Researcher: Let's begin with the surface being covered. The target is an HTH arsR-type domain-containing protein from Actinomycetes, and the binder is a nanobody, numbered straight along its chain.
Target sequence: MDAARLAQILSALGSEPRLRIIASLETESTHVSELARRLGMSRPLLYQHLNRLEAARLIESGLEQLGESRVRKHYWVAPFQLEITPDHIVRLINQE
Starting nanobody: EVQLVESGGGLVQAGGSLRLSCVASGIRISIKKFAWYRQPPGNERDWVATIYARQIYIADSVKGRFTVSRDNAKNTLYLQMNSLEPEDTATYYCWDADVPIWGQGTLVTVSS

This is the structural model for those sequences.
Amino acid sequence: MDAARLAQILSALGSEPRLRIIASLETESTHVSELARRLGMSRPLLYQHLNRLEAARLIESGLEQLGESRVRKHYWVAPFQLEITPDHIVRLINQE
Amino acid sequence: EVQLVESGGGLVQAGGSLRLSCVASGIRISIKKFAWYRQPPGNERDWVATIYARQIYIADSVKGRFTVSRDNAKNTLYLQMNSLEPEDTATYYCWDADVPIWGQGTLVTVSS
């Protein structure tokens, strides 16, 4: 991981709504309608947050088969672990 | 001591097939979530496939070519890779929800 990647992750995590989304999905992964209900969030706003989290590779998604012709997108948390200290930042910058 | 050990990588010609294995020791394979990731040379780790509960999810880039399965008796997760392409060259890692540390991975090299 480099400094640009860390900045991307922190930018995606730097939002209380996105932290709540991650916590809800880590507790139990689900699709957008259920997640919106859990969090009391409108679907358009939730899609914006999910797109930011997925672009940062903090969540992943795939199609779930519901019946013969119906699918929906299922979201789950990707594995990640961060250590944020001044020393870690120095190490990342010095790798560049 | 808990670990995941990937094996089955190697050099293969384009169009070929490989089956990767991921054996867990010191812990049972999670009943909830297993995944395969890959890291191409000089790039970030990319998601490949996931078994979540009883559902299987495959990344679009490998859909139709890769499949994932498990053998609970052997405590093993498998990745079957068919119709391999040079862009599939990467170190492949398995991941389990109950094992917090990445292993060394297994290198797959696809020659043209």
What does the nanobody sit on?

Modeller: Mostly a strand-rich face of the target. Target residues Glu60 to Glu64, His74 and Trp76 lie in strands, with Arg57, Pro79 and Ser29 in nearby loops and Arg5 and Glu26 in helices. It is a mixed surface: a greasy, aromatic patch around Leu63 and Trp76, with charges around it. In the starting model, the binder's Tyr57 covers Gly62, Leu63, Glu64, His74 and Trp76, while its Tyr52 hydrogen-bonds to Ser29. Binder Trp95 and Trp102 rest against Pro79, and Trp47 against Glu60 and Trp76. Binder Glu44 and Asp46 form salt bridges with Arg57, and Glu44 also reaches Arg5. All of this is computed, the structures as well as every gain, loss or tie we discuss; nothing here has been measured.

Researcher: The first round combines three substitutions: K33L in CDR1, with Y52V and Y57F in CDR2. Does the trio make the binder stick better to the target?

Modeller: No, it is predicted to bind worse, so the starting design stays as the reference. Lys33 only grazes Trp76 and Val77, but Tyr52 has its hydrogen bond to Ser29 and Tyr57 its broad contact with the strands. The variant has no reliable modelled placement, so its new contacts can't be read. Valine and phenylalanine both lack the tyrosine hydroxyl, which may contribute, but the round can't say which change does the harm.

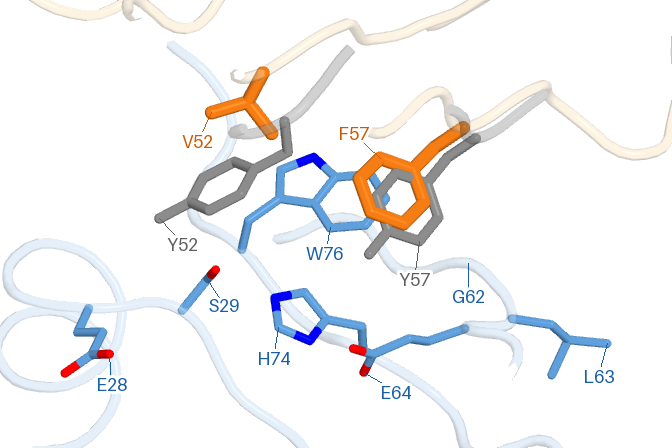
Y52V and Y57F laid onto the earlier design's pose, near target residues Ser29, Leu63, His74 and Trp76, with the old side chains gray, the new ones orange and the target's residues blue. Dashes in these pictures mark polar contacts in a single prediction; the text counts only contacts that most of the models share.

Researcher: Next, Y52H and Y57D in CDR2 come with P100R in CDR3. Does this variant retain, exceed or fall short of the reference's binding?

Modeller: It falls short, by prediction, and the reference is unchanged. Again Tyr52's bond to Ser29 and Tyr57's wide packing are at stake, while Pro100 merely brushes Gln81. The model gives no dependable position for the replacements. Aspartate would put a negative charge in place of an aromatic ring, close to the target's Glu64, which is a plausible problem. The three changes remain entangled, though.

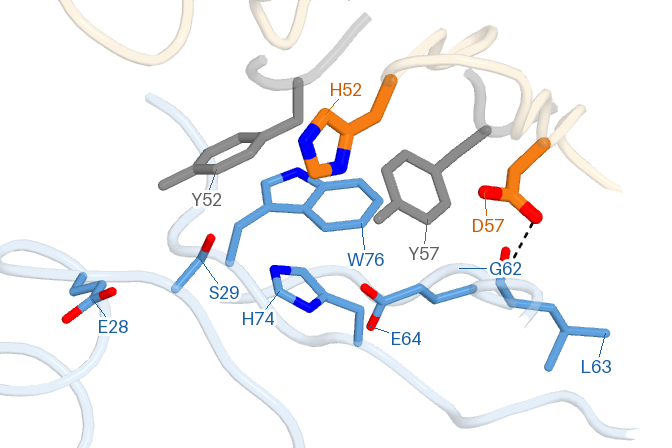
Y52H and Y57D, shown with target residues Ser29, Leu63, Glu64, His74 and Trp76.

Researcher: A single substitution now: R54D, also in CDR2. Does it strengthen the binding?

Modeller: No, predicted binding stays about the same, and the reference is kept. Neither Arg54 nor Asp54 makes a lasting contact with the target. That probably explains why even a full reversal of charge matters so little here.

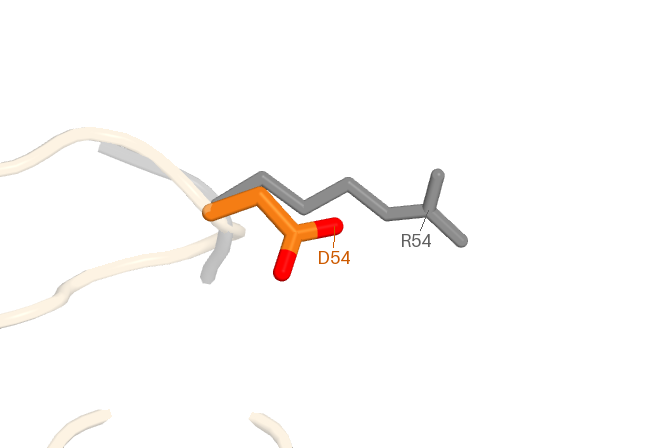
R54D in CDR2, where no target residue is close enough to be drawn.

Researcher: Back to position 52, this time alone: Y52P. Does it sacrifice binding strength?

Modeller: Yes, some predicted strength is sacrificed, and the reference stands. Tyr52 hydrogen-bonds to the target's Ser29; proline's side chain has no polar group to do so. That loss is a likely reason, although the variant's own pose is too uncertain to show what replaces the contact.

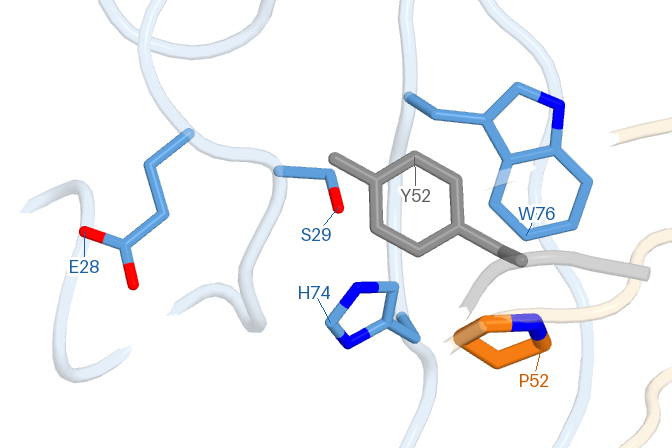
Y52P, with target residues Glu28, Ser29, His74 and Trp76.

Researcher: Then F34M in CDR1. Is it a gain or a loss for binding?

Modeller: Seemingly a gain in predicted binding, so the design with Met34 becomes the reference. The contacts don't explain it. Neither Phe34 nor Met34 holds on to the target, and the model even loses the salt bridge between binder Asp46 and target Arg57. An effect inside the nanobody is possible, but nothing here demonstrates one.

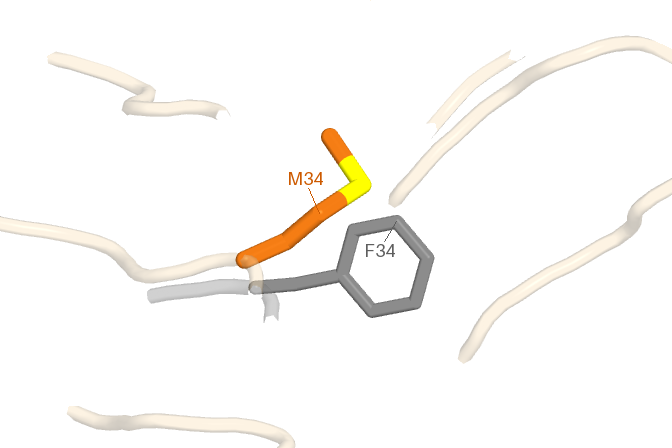
F34M in CDR1, where no target residue is close enough to be drawn.

Researcher: With Met34 in place, consider Q55L in CDR2. Does it make the binder stick better?

Modeller: No, the prediction is worse binding, and the Met34 design remains the reference. Gln55 has no stable contact with the target in this model, and Leu55 can't be placed with confidence. The contacts therefore leave the drop unexplained. All that can be said is that an amide has been exchanged for a purely greasy side chain.

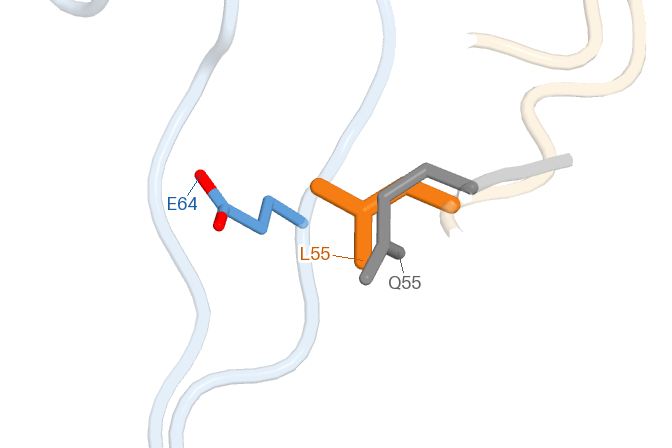
Q55L, with target residue Glu64.

Researcher: The next round joins T50I and Y52R in CDR2 with W95G in CDR3. Does it retain, exceed or fall short of the reference?

Modeller: It falls far short in the predictions, and the reference doesn't move. Three contacts are disturbed together: Thr50 against Trp76, Tyr52 with Ser29, and Trp95 against Pro79. None of the new residues has a trustworthy modelled position. Glycine has no side chain to cover Pro79, so W95G may well hurt, but this round can't divide the blame.

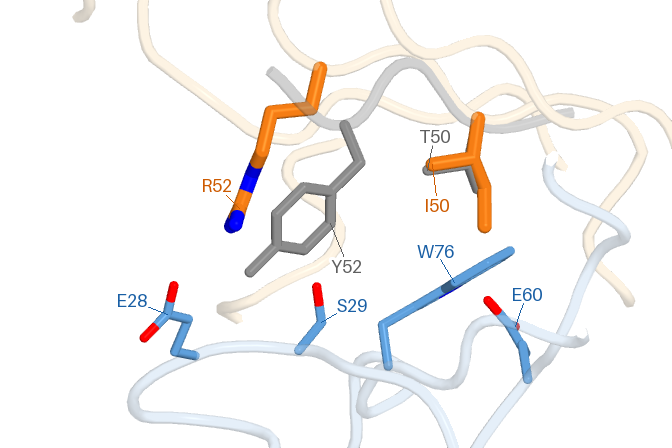
T50I and Y52R laid onto the earlier design's pose, near target residues Ser29, Glu60 and Trp76.

Researcher: Y52V appeared earlier in company. On its own, does it strengthen the binding?

Modeller: No, predicted binding becomes much weaker, and the reference holds. Tyr52 both hydrogen-bonds to Ser29 and lies against it. Valine is smaller and can't form that side-chain bond, the same shortcoming as proline. Where Val52 would settle is unclear from the model.

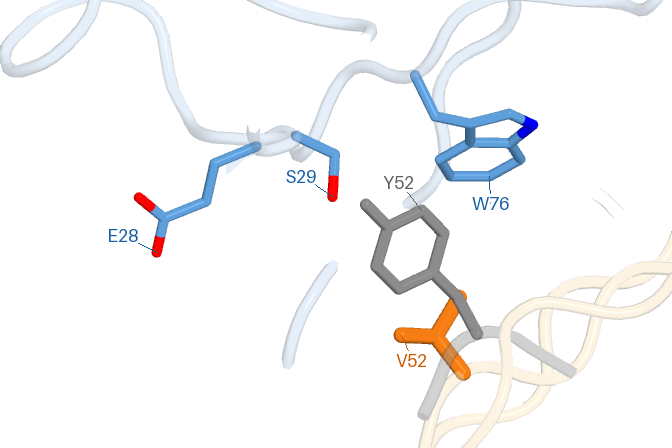
Y52V, with target residues Glu28, Ser29 and Trp76.

Researcher: What about T50N, also by itself? Does it sacrifice binding strength?

Modeller: Yes, predicted strength is lost, and the reference is retained. Here the contact survives: Asn50 still touches Trp76, just as Thr50 does. A likely reason for the loss is that asparagine's polar amide suits the face of a tryptophan less well.

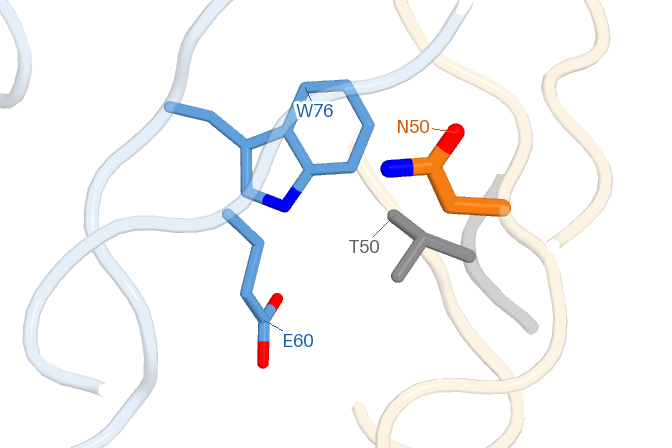
T50N, with target residues Glu60 and Trp76.

Researcher: Now CDR1 again, with K33T. A gain or a loss for binding?

Modeller: Seemingly a loss, and a large one by prediction; the reference stays. In the Met34 design, Lys33 lies along Trp76, and its side chain hydrogen-bonds to the backbone of Val77. Threonine is shorter and uncharged, so it probably can't replace both contacts. The variant's pose is too unsure to confirm that.

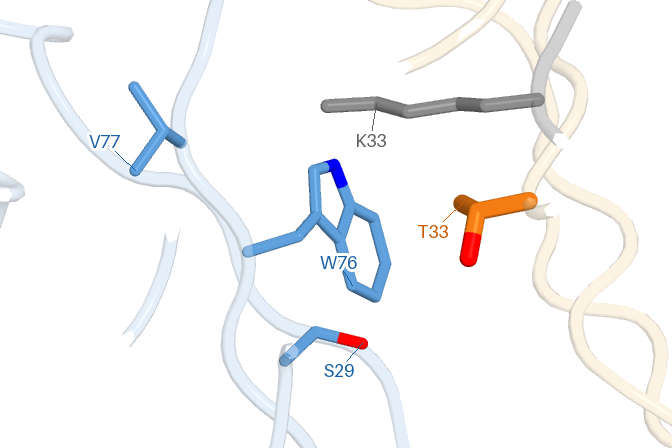
K33T, with target residues Ser29, Trp76 and Val77.

Researcher: And K33A at the same position? Does that make the binder stick better?

Modeller: No, it is predicted to bind far worse, leaving the reference in place. The same lysine contacts with Trp76 and Val77 are at risk. Alanine is smaller still and has no polar group on its side chain, which fits the result. Once more, the model offers no firm placement for the new residue.

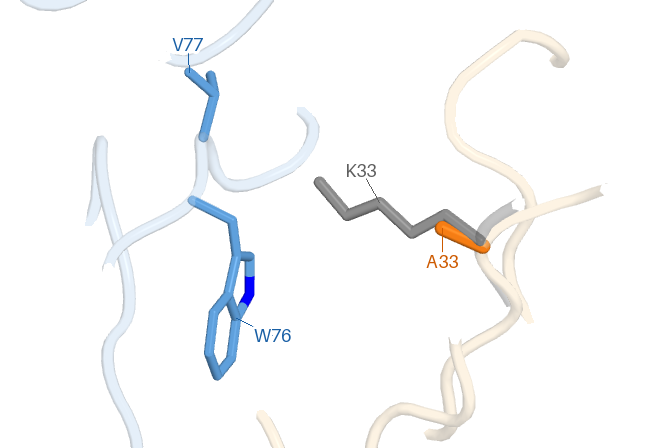
K33A laid onto the earlier design's pose, near target residues Trp76 and Val77.

Researcher: Position 57 can be tested alone with Y57W. Does the variant retain, exceed or fall short of the reference?

Modeller: It falls far short, according to the predictions, and the reference is unaltered. Tyr57 covers Gly62, Leu63, His74 and Trp76. Tryptophan is aromatic too, but bulkier, and may be too large for this spot. With no secure pose for Trp57, that remains an inference.

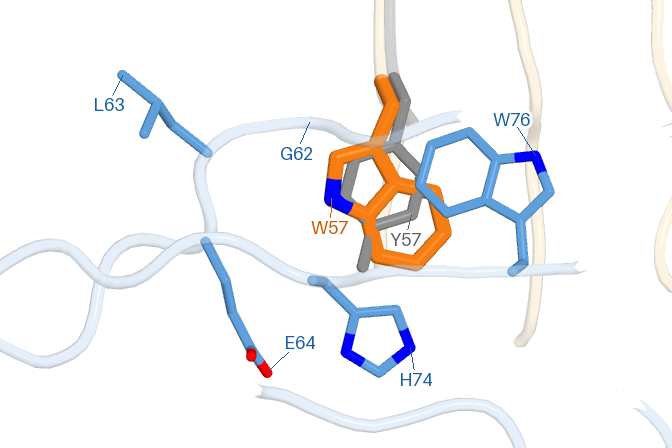
Y57W, with target residues Gly62, Leu63, Glu64, His74 and Trp76.

Researcher: T50I was part of a losing trio. Alone, does it strengthen the binding?

Modeller: Yes, predicted binding improves, and the reference now carries Met34 and Ile50. Residue 50 keeps its place against Trp76, and isoleucine's larger, greasier side chain probably suits that ring better than threonine. Asn50 made the same contact and lost, which agrees with a preference for a nonpolar residue. The model also regains the salt bridge from binder Asp46 to Arg57, though Asp46 now sits near the like-charged Glu60.

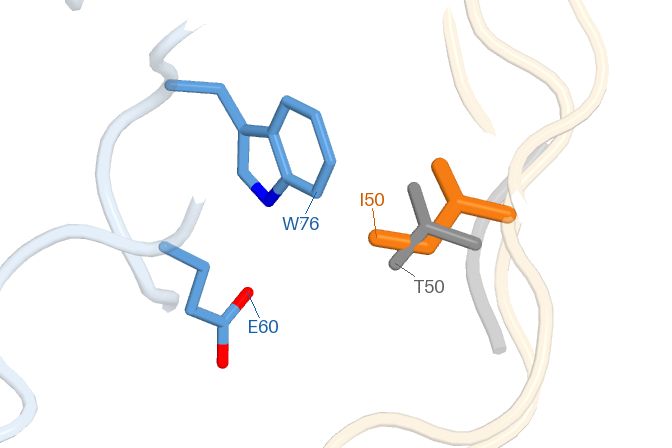
T50I, with target residues Glu60 and Trp76.

Researcher: In CDR3, W95L swaps one greasy residue for another. Does it sacrifice binding strength?

Modeller: Yes, a great deal of it in the predictions, so the reference is kept. Leu95 still touches Pro79, but it is smaller than tryptophan and not aromatic, and likely covers the proline less well. Tyr52 also loses its contacts with Ser29 in this model, so the damage may not be confined to position 95.

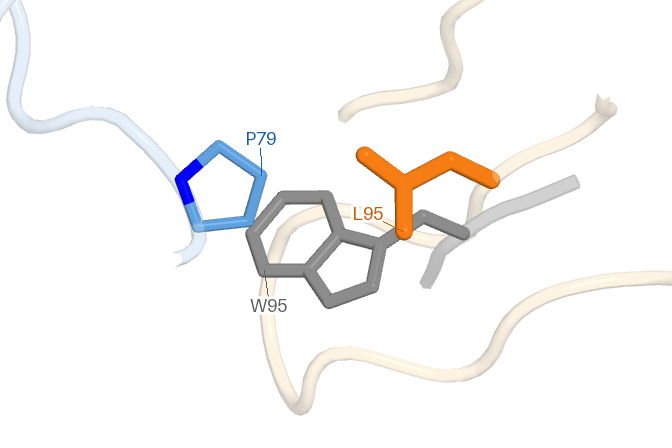
W95L, with target residue Pro79.

Researcher: Another triple: Y52V and Y57F in CDR2 with P100K in CDR3. A gain or a loss?

Modeller: Seemingly a gain, and a large one by prediction. The new reference carries Met34, Ile50, Val52, Phe57 and Lys100. Tyr52's contacts with Ser29 are gone; Val52 lies against Trp76 instead. Phe57 keeps the strand contacts and adds Glu64. Lys100 forms a salt bridge with Glu26, where Pro100 had no lasting contact, and Gln55 now hydrogen-bonds to Glu64. The opposite charges of Lys100 and Glu26 offer a plausible source of gain, but the three changes arrive together, so none earns the credit alone. Y52V lost badly by itself, which suggests that its value depends on its surroundings.

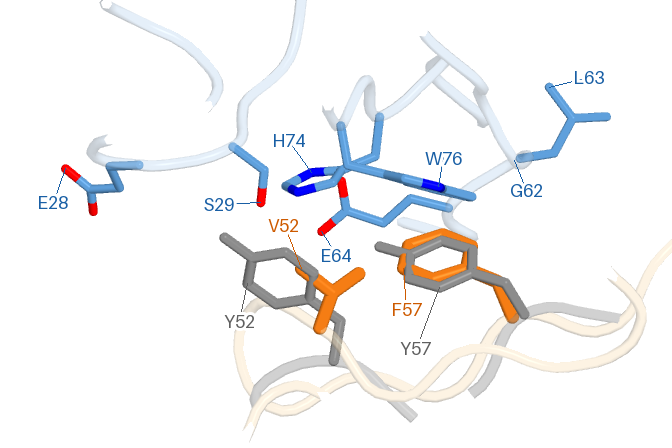
Y52V and Y57F, with target residues Ser29, Leu63, Glu64, His74 and Trp76.

Researcher: Starting from that reference, does F57E make the binder stick better?

Modeller: No, predicted binding is far worse, and the reference remains. Phe57 lies across Gly62, Leu63, Glu64, His74 and Trp76. Glutamate swaps that ring for a negative charge near the target's own Glu64, so repulsion and lost greasy contact are both likely. The variant has no dependable pose.

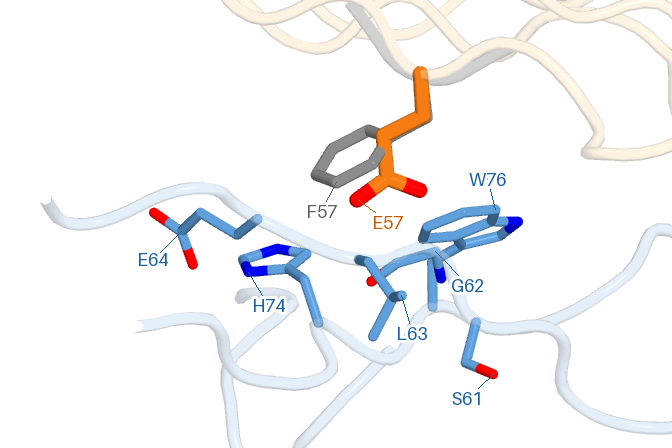
F57E laid onto the earlier design's pose, near target residues Leu63, Glu64, His74 and Trp76.

Researcher: And F57W together with W95P and A97N in CDR3: does this retain, exceed or fall short of the reference?

Modeller: It falls far short by prediction, and the reference is again unchanged. Phe57's strand contacts and Trp95's hold on Pro79 are both disturbed, while Ala97 only skims Glu26. The bulk of Trp57 may be a problem, as in the earlier single change, but the three effects can't be separated, and the new side chains have no reliable placement.

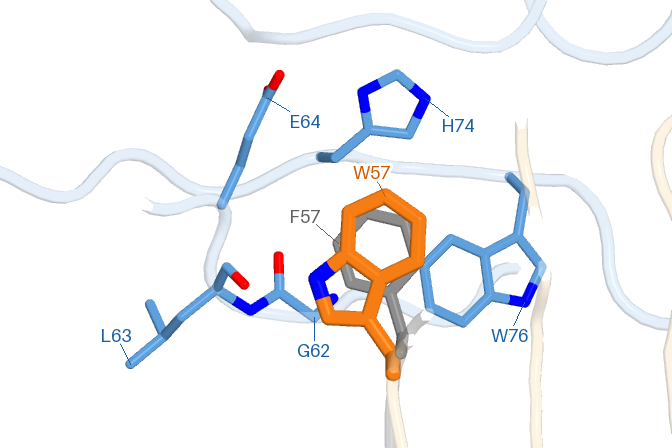
F57W, with target residues Gly62, Leu63, Glu64, His74 and Trp76.

Researcher: Which design stands at the end, and how does it compare with the start?

Modeller: The one with F34M, T50I, Y52V, Y57F and P100K. It is predicted to bind far better than the starting design, and its modelled interface is a confident one.
Final nanobody: EVQLVESGGGLVQAGGSLRLSCVASGIRISIKKMAWYRQPPGNERDWVAIIVARQIFIADSVKGRFTVSRDNAKNTLYLQMNSLEPEDTATYYCWDADVKIWGQGTLVTVSS

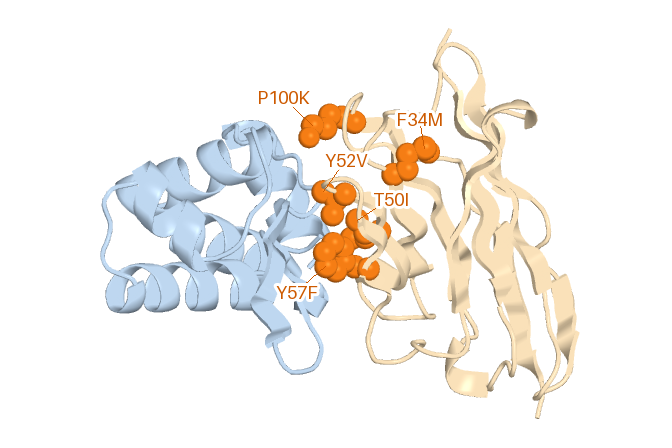
The whole final complex, with the target pale blue, the binder pale orange and the side chains that differ from the start shown as orange spheres.

Researcher: So what does this target want from a binder?

Modeller: The predictions favor a snug, greasy centre with well-placed charges around it. At position 57, they favor a phenylalanine or tyrosine over Leu63, His74 and Trp76; tryptophan alone does badly, as does glutamate. At 50, a nonpolar isoleucine against Trp76 is favored over threonine, and asparagine is best avoided. At 95, keep the tryptophan on Pro79, since even leucine costs a lot.

Position 52 depends on context. Tyrosine bonded to Ser29 serves the earlier designs, and valine against Trp76 works only within the winning combination. Lysine at 100 can pair with Glu26, though its separate worth is untested. Lys33 is worth keeping: threonine and alanine both cost heavily in the Met34 design, even though lysine is not among the main contacts of the final model.

Gln55 also merits keeping, as leucine lowers predicted binding and the final model has the glutamine bonded to Glu64. Position 54 tolerates aspartate, and Met34 helps for reasons the contacts don't reveal. Around these, framework residues Tyr37, Glu44, Asp46, Trp47 and Trp102 hold Glu60, Arg5, Arg57, Trp76 and Pro79 in the final model. They were never varied, so their importance is inferred from contacts alone. Above all, avoid negative charge beside Glu64, and don't assume that a substitution which fails alone must fail in every combination.